Scientist: The target is a bacterial molybdenum-binding protein: MKHGARNDIPAEVIEIKRGGVMAQVTVRLKGTDYRMSSVMTLDSLSELELKEGSEVHVLAKAVNVLLVKP

The starting binder is an antibody Fv: VH: EVQLVQSGAEVKKPGASVKVSCKASGYTFTDDVYHWVRQAPGQGLEWIGGISSSMGLAIYRRKFQGRVTMTADTSTSTVYMELSSLRSEDTAVYYCARWEGYALQYWGQGTLVTVSS VL: DVQVTQSPSSLSASVGDRVTITCRSSQSVDDDNPYSSISWYLHKPGKAPQLLIYEISNRASGVPDRFSGSGSGTDFTLTISSLQPEDFATYYCMQDGSETLTFGQGTKVEIK

Predicted starting complex, target first:
């Protein structure tokens, strides 16, 4: 798939938490124990055919990545 | 034990705005979806919208789009609904409710908003 | 958008009666939206709504066995097998799983 995002990380869906009109999808970044979450409409969830165990890619445009020095 | 405690009753004039709060307690305020539902006198339950408390995504019923704003403050475990350009037909009891698993499991006590002309 | 219609709008019944309330949705629960479902709520004046049934047929915690839900497709039913004094209330079905949560118009169950 072609895209303009500079950050593209393979991941696996580990949880889909429904909310009635939307869902929160939590993934584990491949090769790590780190997790990321995405919130989406149920239409989007259905179109992507996501379920626990689905292999996905986390795409993020560089401008949306915040760095904080502790 | 989850509890949702809403702000007190409000009396407003047409054209004003109202902001109702809903404070969650008795568990960790996390990645839950909160919904607002109202009941006007003599009417049934009407869904207004919902918000993901952690992500801030809000989805509103089309008839309220442009007049309603939902926000969440994770530091105080509180969700808010603000309804602007009030009219007499907005007189209702407004409920917050928290989605748990597969349904609206937890409900606030309700907030009466009266819009008198 | 999804439309949900309950029947009847009201009914009168006696303690001990079997009560059946139906809910019809304009959009099928099982076909094109696997995340859609039906839940049922009890509502008394001055009190918050109370969840009775979720996912068509599962009783919520603390809900008595006399309440049951069933149905599929576009047609769903709440049954109260033996009506008790505390069951006189208005009942709502609700469909989730689309861009809206859609309540039925309600069914008022009154003492005969």
């Amino acid at each position: 798939m072609k895209h303009g995002a500079r950050n593209d990380i393979p991941a696996e869906v580990i949880e889909i938490k429904r909310g009635g009109v939307m869902a929160q999808v939590t993934v584990r970044l491949k090769g790590t124990d780190y997790r990321m979450s995405s919130v989406m409409t149920l239409d989007s969830l259905s179109e992507l055919e996501l379920k626990e165990g689905s292999e996905v890619h986390v795409l993020a445009k560089a401008v949306n990545v915040l760095l904080v020095k502790p | 034990e989850v509890q949702l405690v809403q702000s007190g009753a409000e009396v407003k004039k047409p054209g004003a705005s109202v902001k109702v709060s809903c404070k969650a307690s008795g568990y960790t305020f996390t990645d839950d979806v909160y919904h607002w539902v109202r009941q006007a006198p003599g009417q049934g339950l009407e869904w207004i919208g919902g918000i993901s408390s952690s992500m801030g995504l809000a989805i509103y019923r089309r008839k309220f789009q442009g007049r309603v704003t939902m926000t969440a403050d994770t530091s105080t475990s509180t969700v808010y609904m603000e309804l602007s350009s009030l009219r007499s037909e907005d007189t209702a009891v407004y409920y917050c409710a928290r989605w748990e698993g597969y349904a609206l499991q937890y409900w606030g006590q309700g907030t009466l908003v009266t819009v008198s002309s | 958008d999804v439309q949900v219609t309950q029947s009847p709008s009201s009914l009168s019944a006696s303690v001990g009666d079997r009560v059946t309330i139906t809910c019809r949705s304009s959009q099928s629960v099982d076909d094109d939206n696997p995340y859609s479902s039906i839940s049922w709520y009890l509502h008394k004046p001055g009190k918050a709504p109370q969840l009775l049934i979720y996912e068509i047929s599962n009783r919520a915690s603390g809900v008595p066995d006399r309440f049951s839900g069933s149905g599929s497709g576009t047609d769903f039913t709440l049954t109260i097998s033996s009506l008790q004094p505390e069951d006189f209330a208005t009942y709502y079905c609700m469909q989730d799983g689309s861009e809206t949560l859609t309540f039925g118009q309600g069914t008022k169950v009154e003492i005969k």

How does it sit?

Colleague: Every structure and binding outcome here is computed, not measured. H: and L: mark the binder's heavy and light chains, target residues have no prefix, and numbering is sequential along each chain.

The binder surrounds the G19–V21 loop. H:W99 lies against G19 and G20, while H:V33 and H:I59 meet M22. H:D32 forms a salt bridge with K17, as L:E55 and L:D96 do with R18. L:Y35 and L:E99 face a helix.

Scientist: What does H:L57H with L:D96R do to affinity?

Colleague: It lowers predicted affinity. H:L57 touches V39 and L:D96 pairs with R18, but the variant has no reliable pose. Arginine may repel R18, though either swap could be responsible.

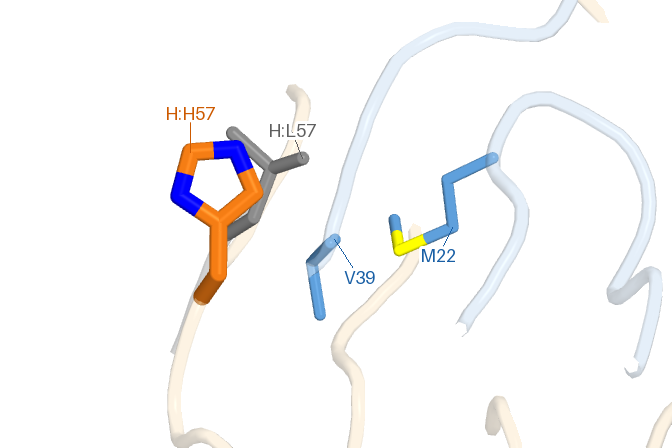
H:L57H near M22 and V39, with the old side chain gray, the new one orange and target residues blue. Here and below, any dashes link polar atoms that lie close in one sampled model; the text follows the consensus of the predictions, so the two can differ.

Scientist: What verdict would you give H:W99D?

Colleague: Very unfavourable; modelled binding falls sharply. Tryptophan covers G19 and G20 and hydrogen-bonds to the R18 backbone. The variant cannot be placed confidently, but a small acid probably cannot replace a broad ring against exposed backbone.

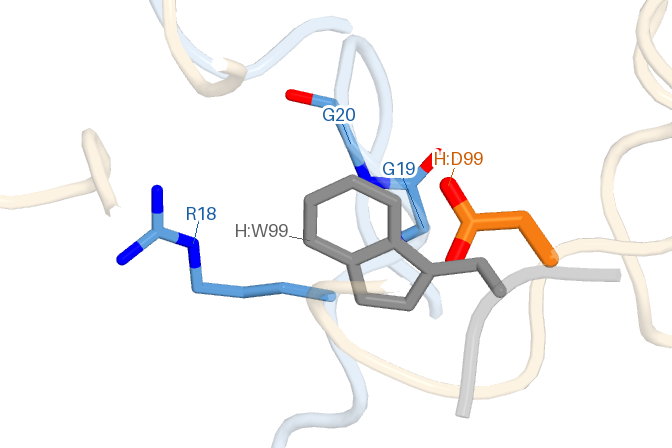
H:W99D beside R18, G19 and G20.

Scientist: Tell me if H:D31Q compromises binding.

Colleague: No, predicted binding is intact. Packing against Q24 gives way to a hydrogen bond from the binder's backbone to K17, apparently an even trade.

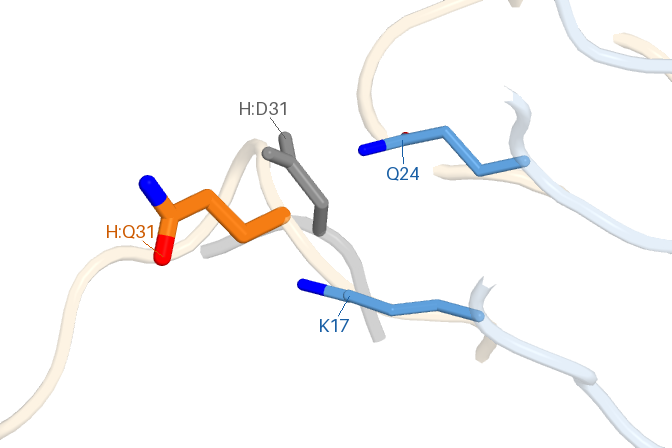
H:D31Q with K17 and Q24.

Scientist: Is H:Y102F expected to keep, gain or lose binding?

Colleague: It is expected to keep it. Either ring only grazes R18, so the hydroxyl seems dispensable.

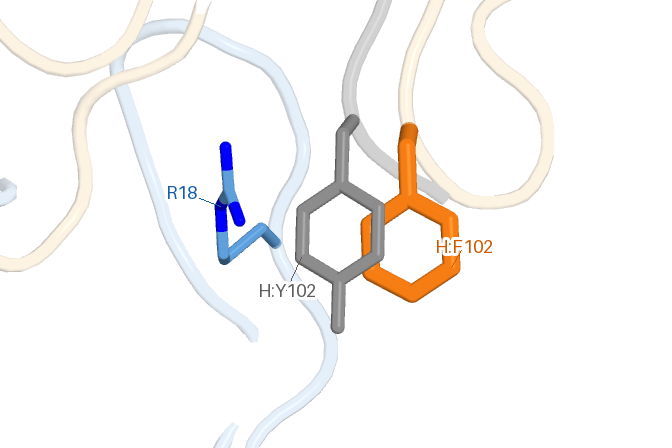
H:Y102F near R18.

Scientist: H:V33P with H:I59V: gain, loss, or wash?

Colleague: A predicted wash. Proline still meets G19 and M22, and valine still meets V21 and M22. These compact nonpolar replacements seem to cover similar ground.

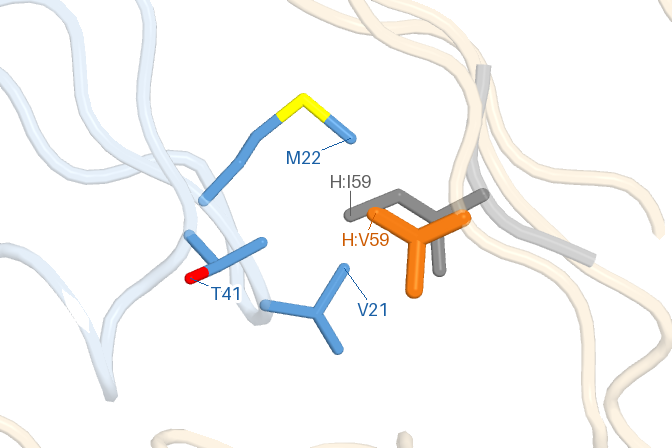
H:I59V beside V21, M22 and T41.

Scientist: Suppose H:I59L goes in. What happens?

Colleague: Computed binding stays put. Leucine keeps V21 and M22 and adds T41, without evident benefit.

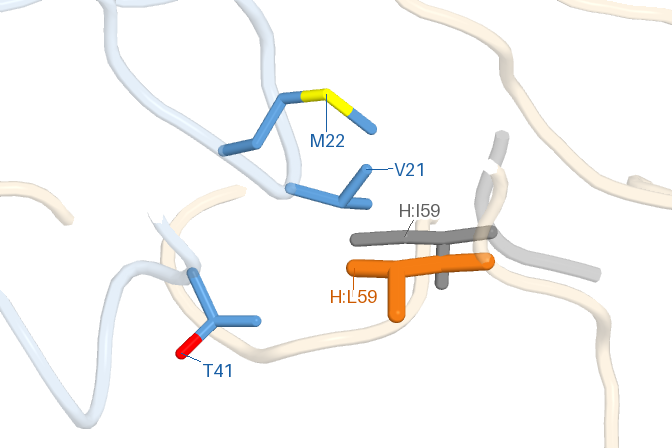
H:I59L with V21, M22 and T41.

Scientist: What does H:G50L with L:P34N do to affinity?

Colleague: It lowers it, by prediction. The original residues only brush M22 and S46, respectively, and no dependable pose emerges. Leucine might crowd the interface, or losing proline might loosen its loop.

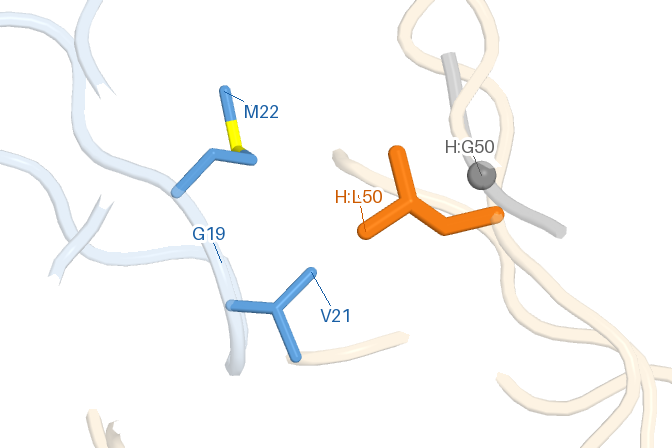
H:G50L near G19, V21 and M22.

Scientist: Your verdict on H:D32S with H:V33F?

Colleague: Favourable; predicted binding rises, and this replaces the start as the working design. Serine gives up the K17 salt bridge, but phenylalanine extends valine's G19 and M22 contacts to K17, R18, A23 and Q24. That wider coverage plausibly drives the gain, though neither swap appears alone.

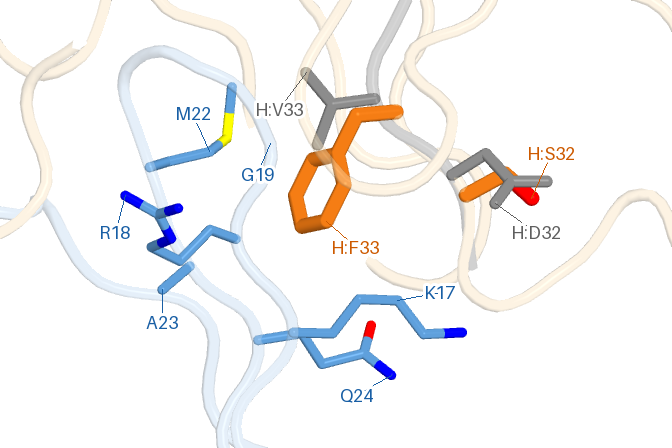
H:V33F and H:D32S among K17, R18, G19, M22, A23 and Q24.

Scientist: Does H:F33S with L:P34Q compromise binding?

Colleague: Yes, severely in the prediction. There is no trustworthy pose to inspect. H:F33 has broad contacts while L:P34 merely skims R18, so losing the ring is the likelier cause.

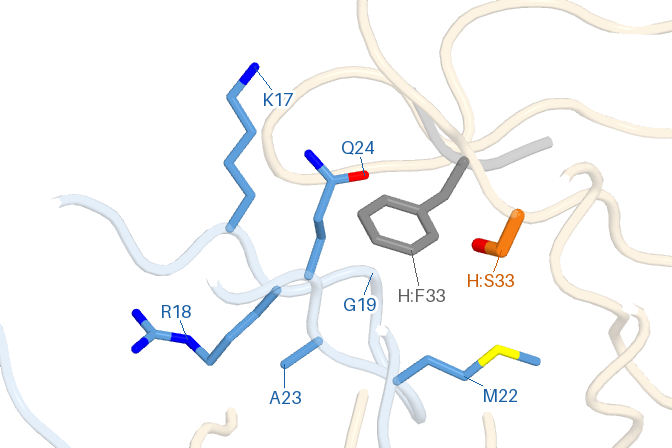
H:F33S near K17, G19, M22 and Q24.

Scientist: Should H:S52H keep, gain or lose binding?

Colleague: It is expected to gain, and becomes the working design. Histidine keeps serine's V39 contact and reaches Q24, packing and hydrogen-bonding there while H:D31 and H:S54 lose their bonds to it. A polar ring seems to suit this mixed patch. H:M55 also picks up S38, and H:L57 picks up M22.

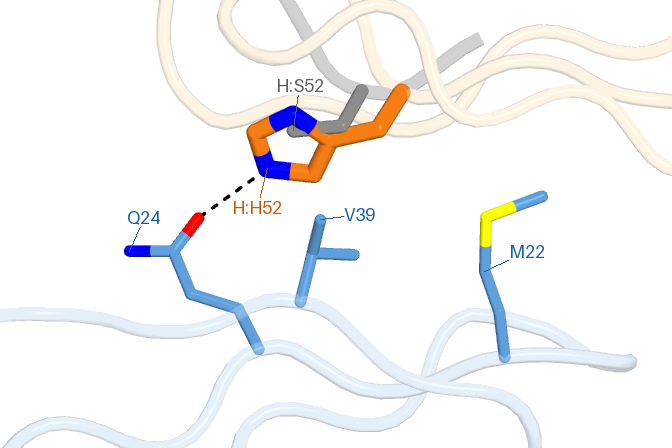
H:S52H beside M22, Q24 and V39.

Scientist: Quick check on L:Y35F with L:E99R: gain, loss, or wash?

Colleague: A wash, as modelled. Phenylalanine keeps R18, L45 and S46 and adds L42. Arginine replaces a like charge near D43 with a salt bridge. Both look helpful, so the contacts don't explain the flat result.

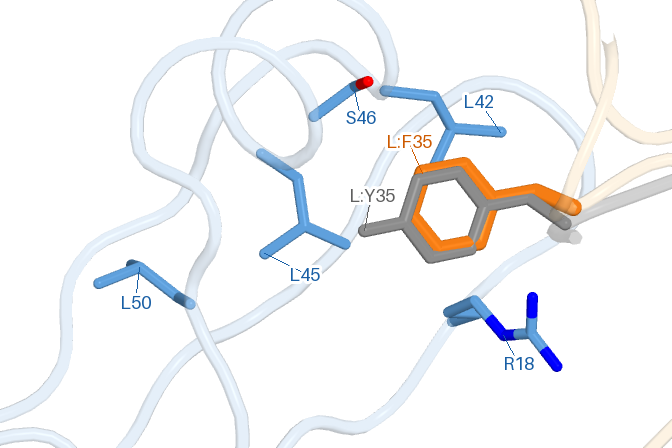
L:Y35F with R18, L42, L45 and S46.

Scientist: What happens if H:L57I is introduced?

Colleague: Predicted binding holds. Isoleucine retains V39 but loses M22 and M40, suggesting those two contacts add little from this position.

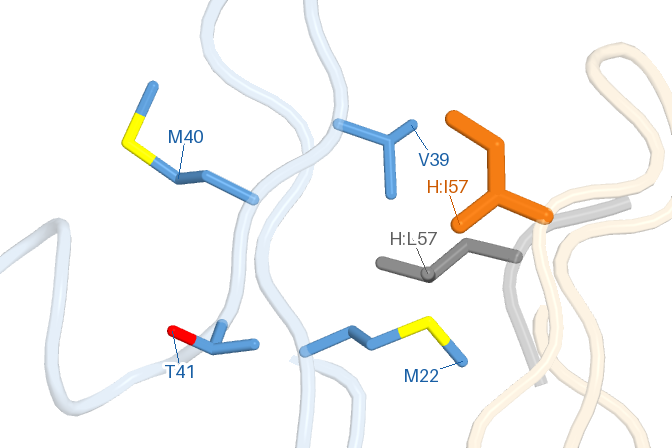
H:L57I near M22, V39 and M40.

Scientist: How does H:D31N with H:M55I affect affinity?

Colleague: Computed affinity drops. Asparagine preserves the K17 and Q24 contacts, whereas isoleucine keeps only V39 of methionine's S37–V39 stretch. Shorter reach along that strand may be the cost, despite light-chain contacts gained with R18 and L50.

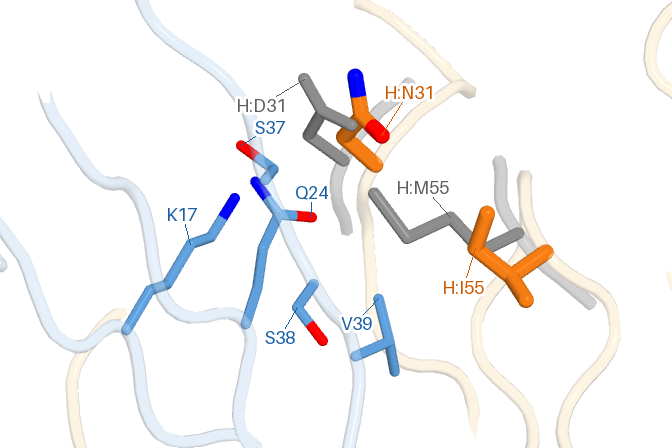
H:M55I and H:D31N with K17, Q24, S37, S38 and V39.

Scientist: How would you judge H:F33N with L:L101T?

Colleague: Strongly unfavourable for predicted binding. Asparagine retains only G19 from the ring's patch, and threonine scarcely reaches G20 and V21, where leucine rests. Both swaps shed nonpolar contact, so both may contribute.

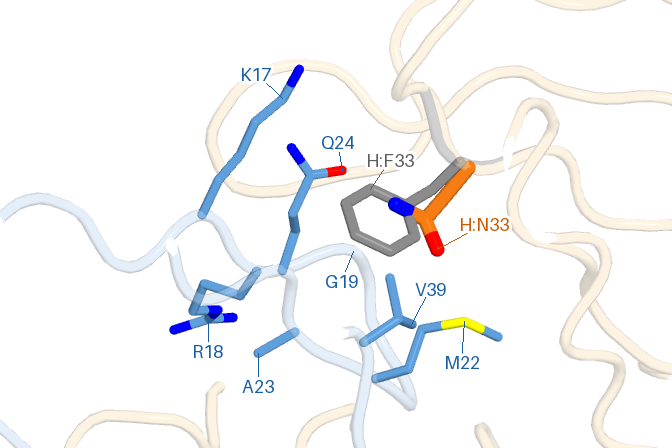
H:F33N near K17, G19, M22 and Q24.

Scientist: Tell me whether L:Y35W compromises binding.

Colleague: No, modelled binding is preserved. Tryptophan keeps R18 and L45, adds I16 and L42, and hydrogen-bonds to S46. The extra contacts bring no clear advantage, so the working design keeps tyrosine.

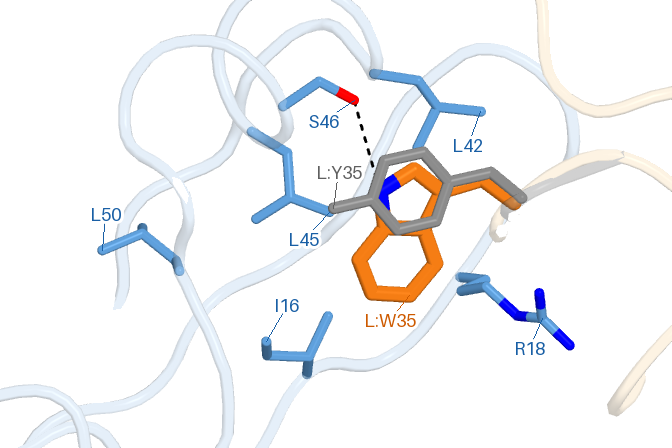
L:Y35W among I16, R18, L42, L45 and S46.

Scientist: Would L:G97D with L:E99K keep, gain or lose binding?

Colleague: It is predicted to gain, and both swaps enter the working design. Lysine lies against D43 and forms a salt bridge where glutamate presents a like charge. Aspartate loses glycine's backbone bond to G20 and only brushes V21 and L42. Elsewhere, H:D31 regains its Q24 bond, H:W99 loses its R18 bond, and L:L101 leaves G20 and V21. Charge pairing may help, but the L:E99R variant also bridges to D43 without a gain, so the wider rearrangement may matter.

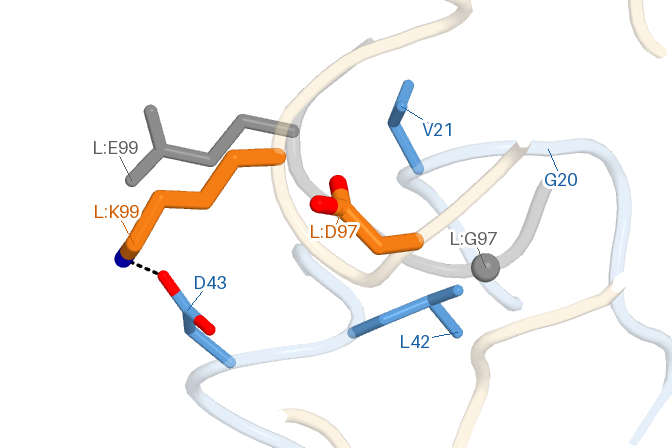
L:E99K and L:G97D beside G20, V21, L42 and D43.

Scientist: H:H52S with H:L57I: gain, loss, or wash?

Colleague: A computed loss. Both positions keep only V39, and histidine's Q24 bond disappears, although H:S54 forms one. Since H:L57I alone is neutral in an earlier design, losing histidine is the probable cause.

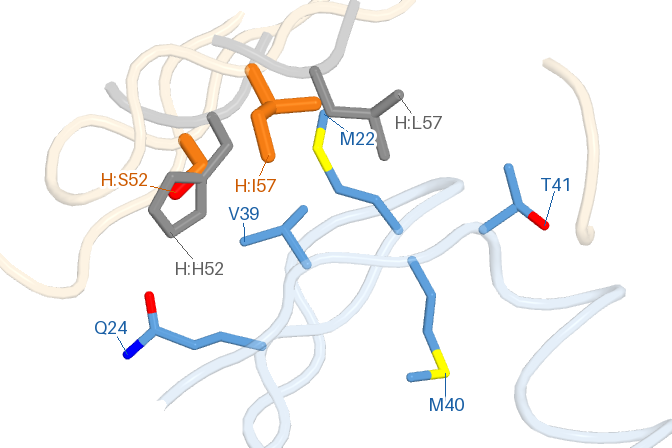
H:L57I and H:H52S near M22, Q24, V39 and M40.

Scientist: Suppose H:D31H and H:W99R go in. What happens?

Colleague: Predicted binding decreases steeply. H:D31 engages K17 and Q24, and H:W99 covers G19 and G20, but the variant's pose is uncertain. The H:W99D result points toward the lost tryptophan, without clearing H:D31H.

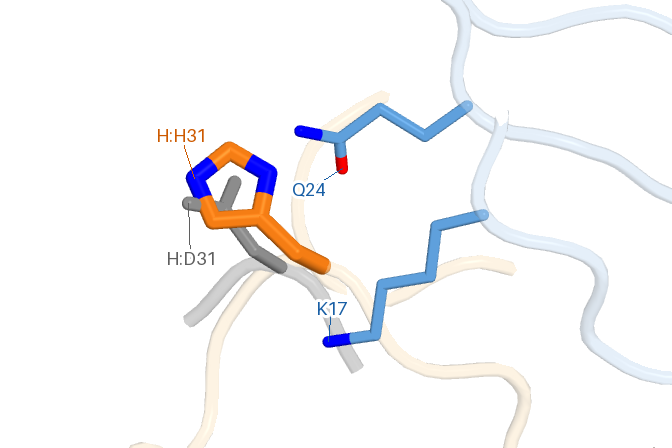
H:D31H near K17 and Q24, laid onto the earlier design's pose.

Scientist: Which design comes out best overall?

Colleague: The one carrying H:D32S, H:V33F, H:S52H, L:G97D and L:E99K. It is predicted to bind far better than the start, with a confidently modelled interface. Its sequence is: VH: EVQLVQSGAEVKKPGASVKVSCKASGYTFTDSFYHWVRQAPGQGLEWIGGIHSSMGLAIYRRKFQGRVTMTADTSTSTVYMELSSLRSEDTAVYYCARWEGYALQYWGQGTLVTVSS VL: DVQVTQSPSSLSASVGDRVTITCRSSQSVDDDNPYSSISWYLHKPGKAPQLLIYEISNRASGVPDRFSGSGSGTDFTLTISSLQPEDFATYYCMQDDSKTLTFGQGTKVEIK

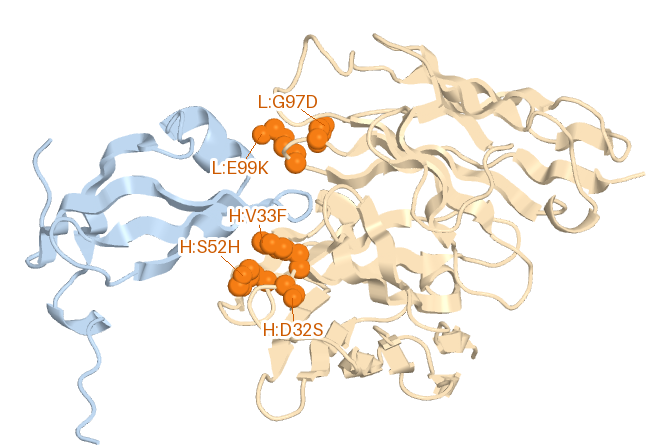
The whole final complex, with the target pale blue, the binder pale orange and side chains differing from the start as orange spheres.

Scientist: So what does this target want from a binder?

Colleague: The predictions favor broad rings around its loop: H:W99 over G19 and G20, and H:F33 spanning the flanking strands. They also favor H:H52, a polar ring reaching Q24, and probably the long, flexible H:M55 along S37–V39. Opposite acidic D43 they favor L:K99, at least alongside L:D97.

There is more freedom at H:L57 and H:I59, which accept similar aliphatic side chains, and at L:Y35 and H:Y102, which accept other aromatics.

They disfavor small polar replacements for H:F33 and charged ones for H:W99. Paired swaps also suggest avoiding positive charge at L:D96, near R18, and bulk at H:G50. An added contact or salt bridge does not by itself ensure stronger predicted binding.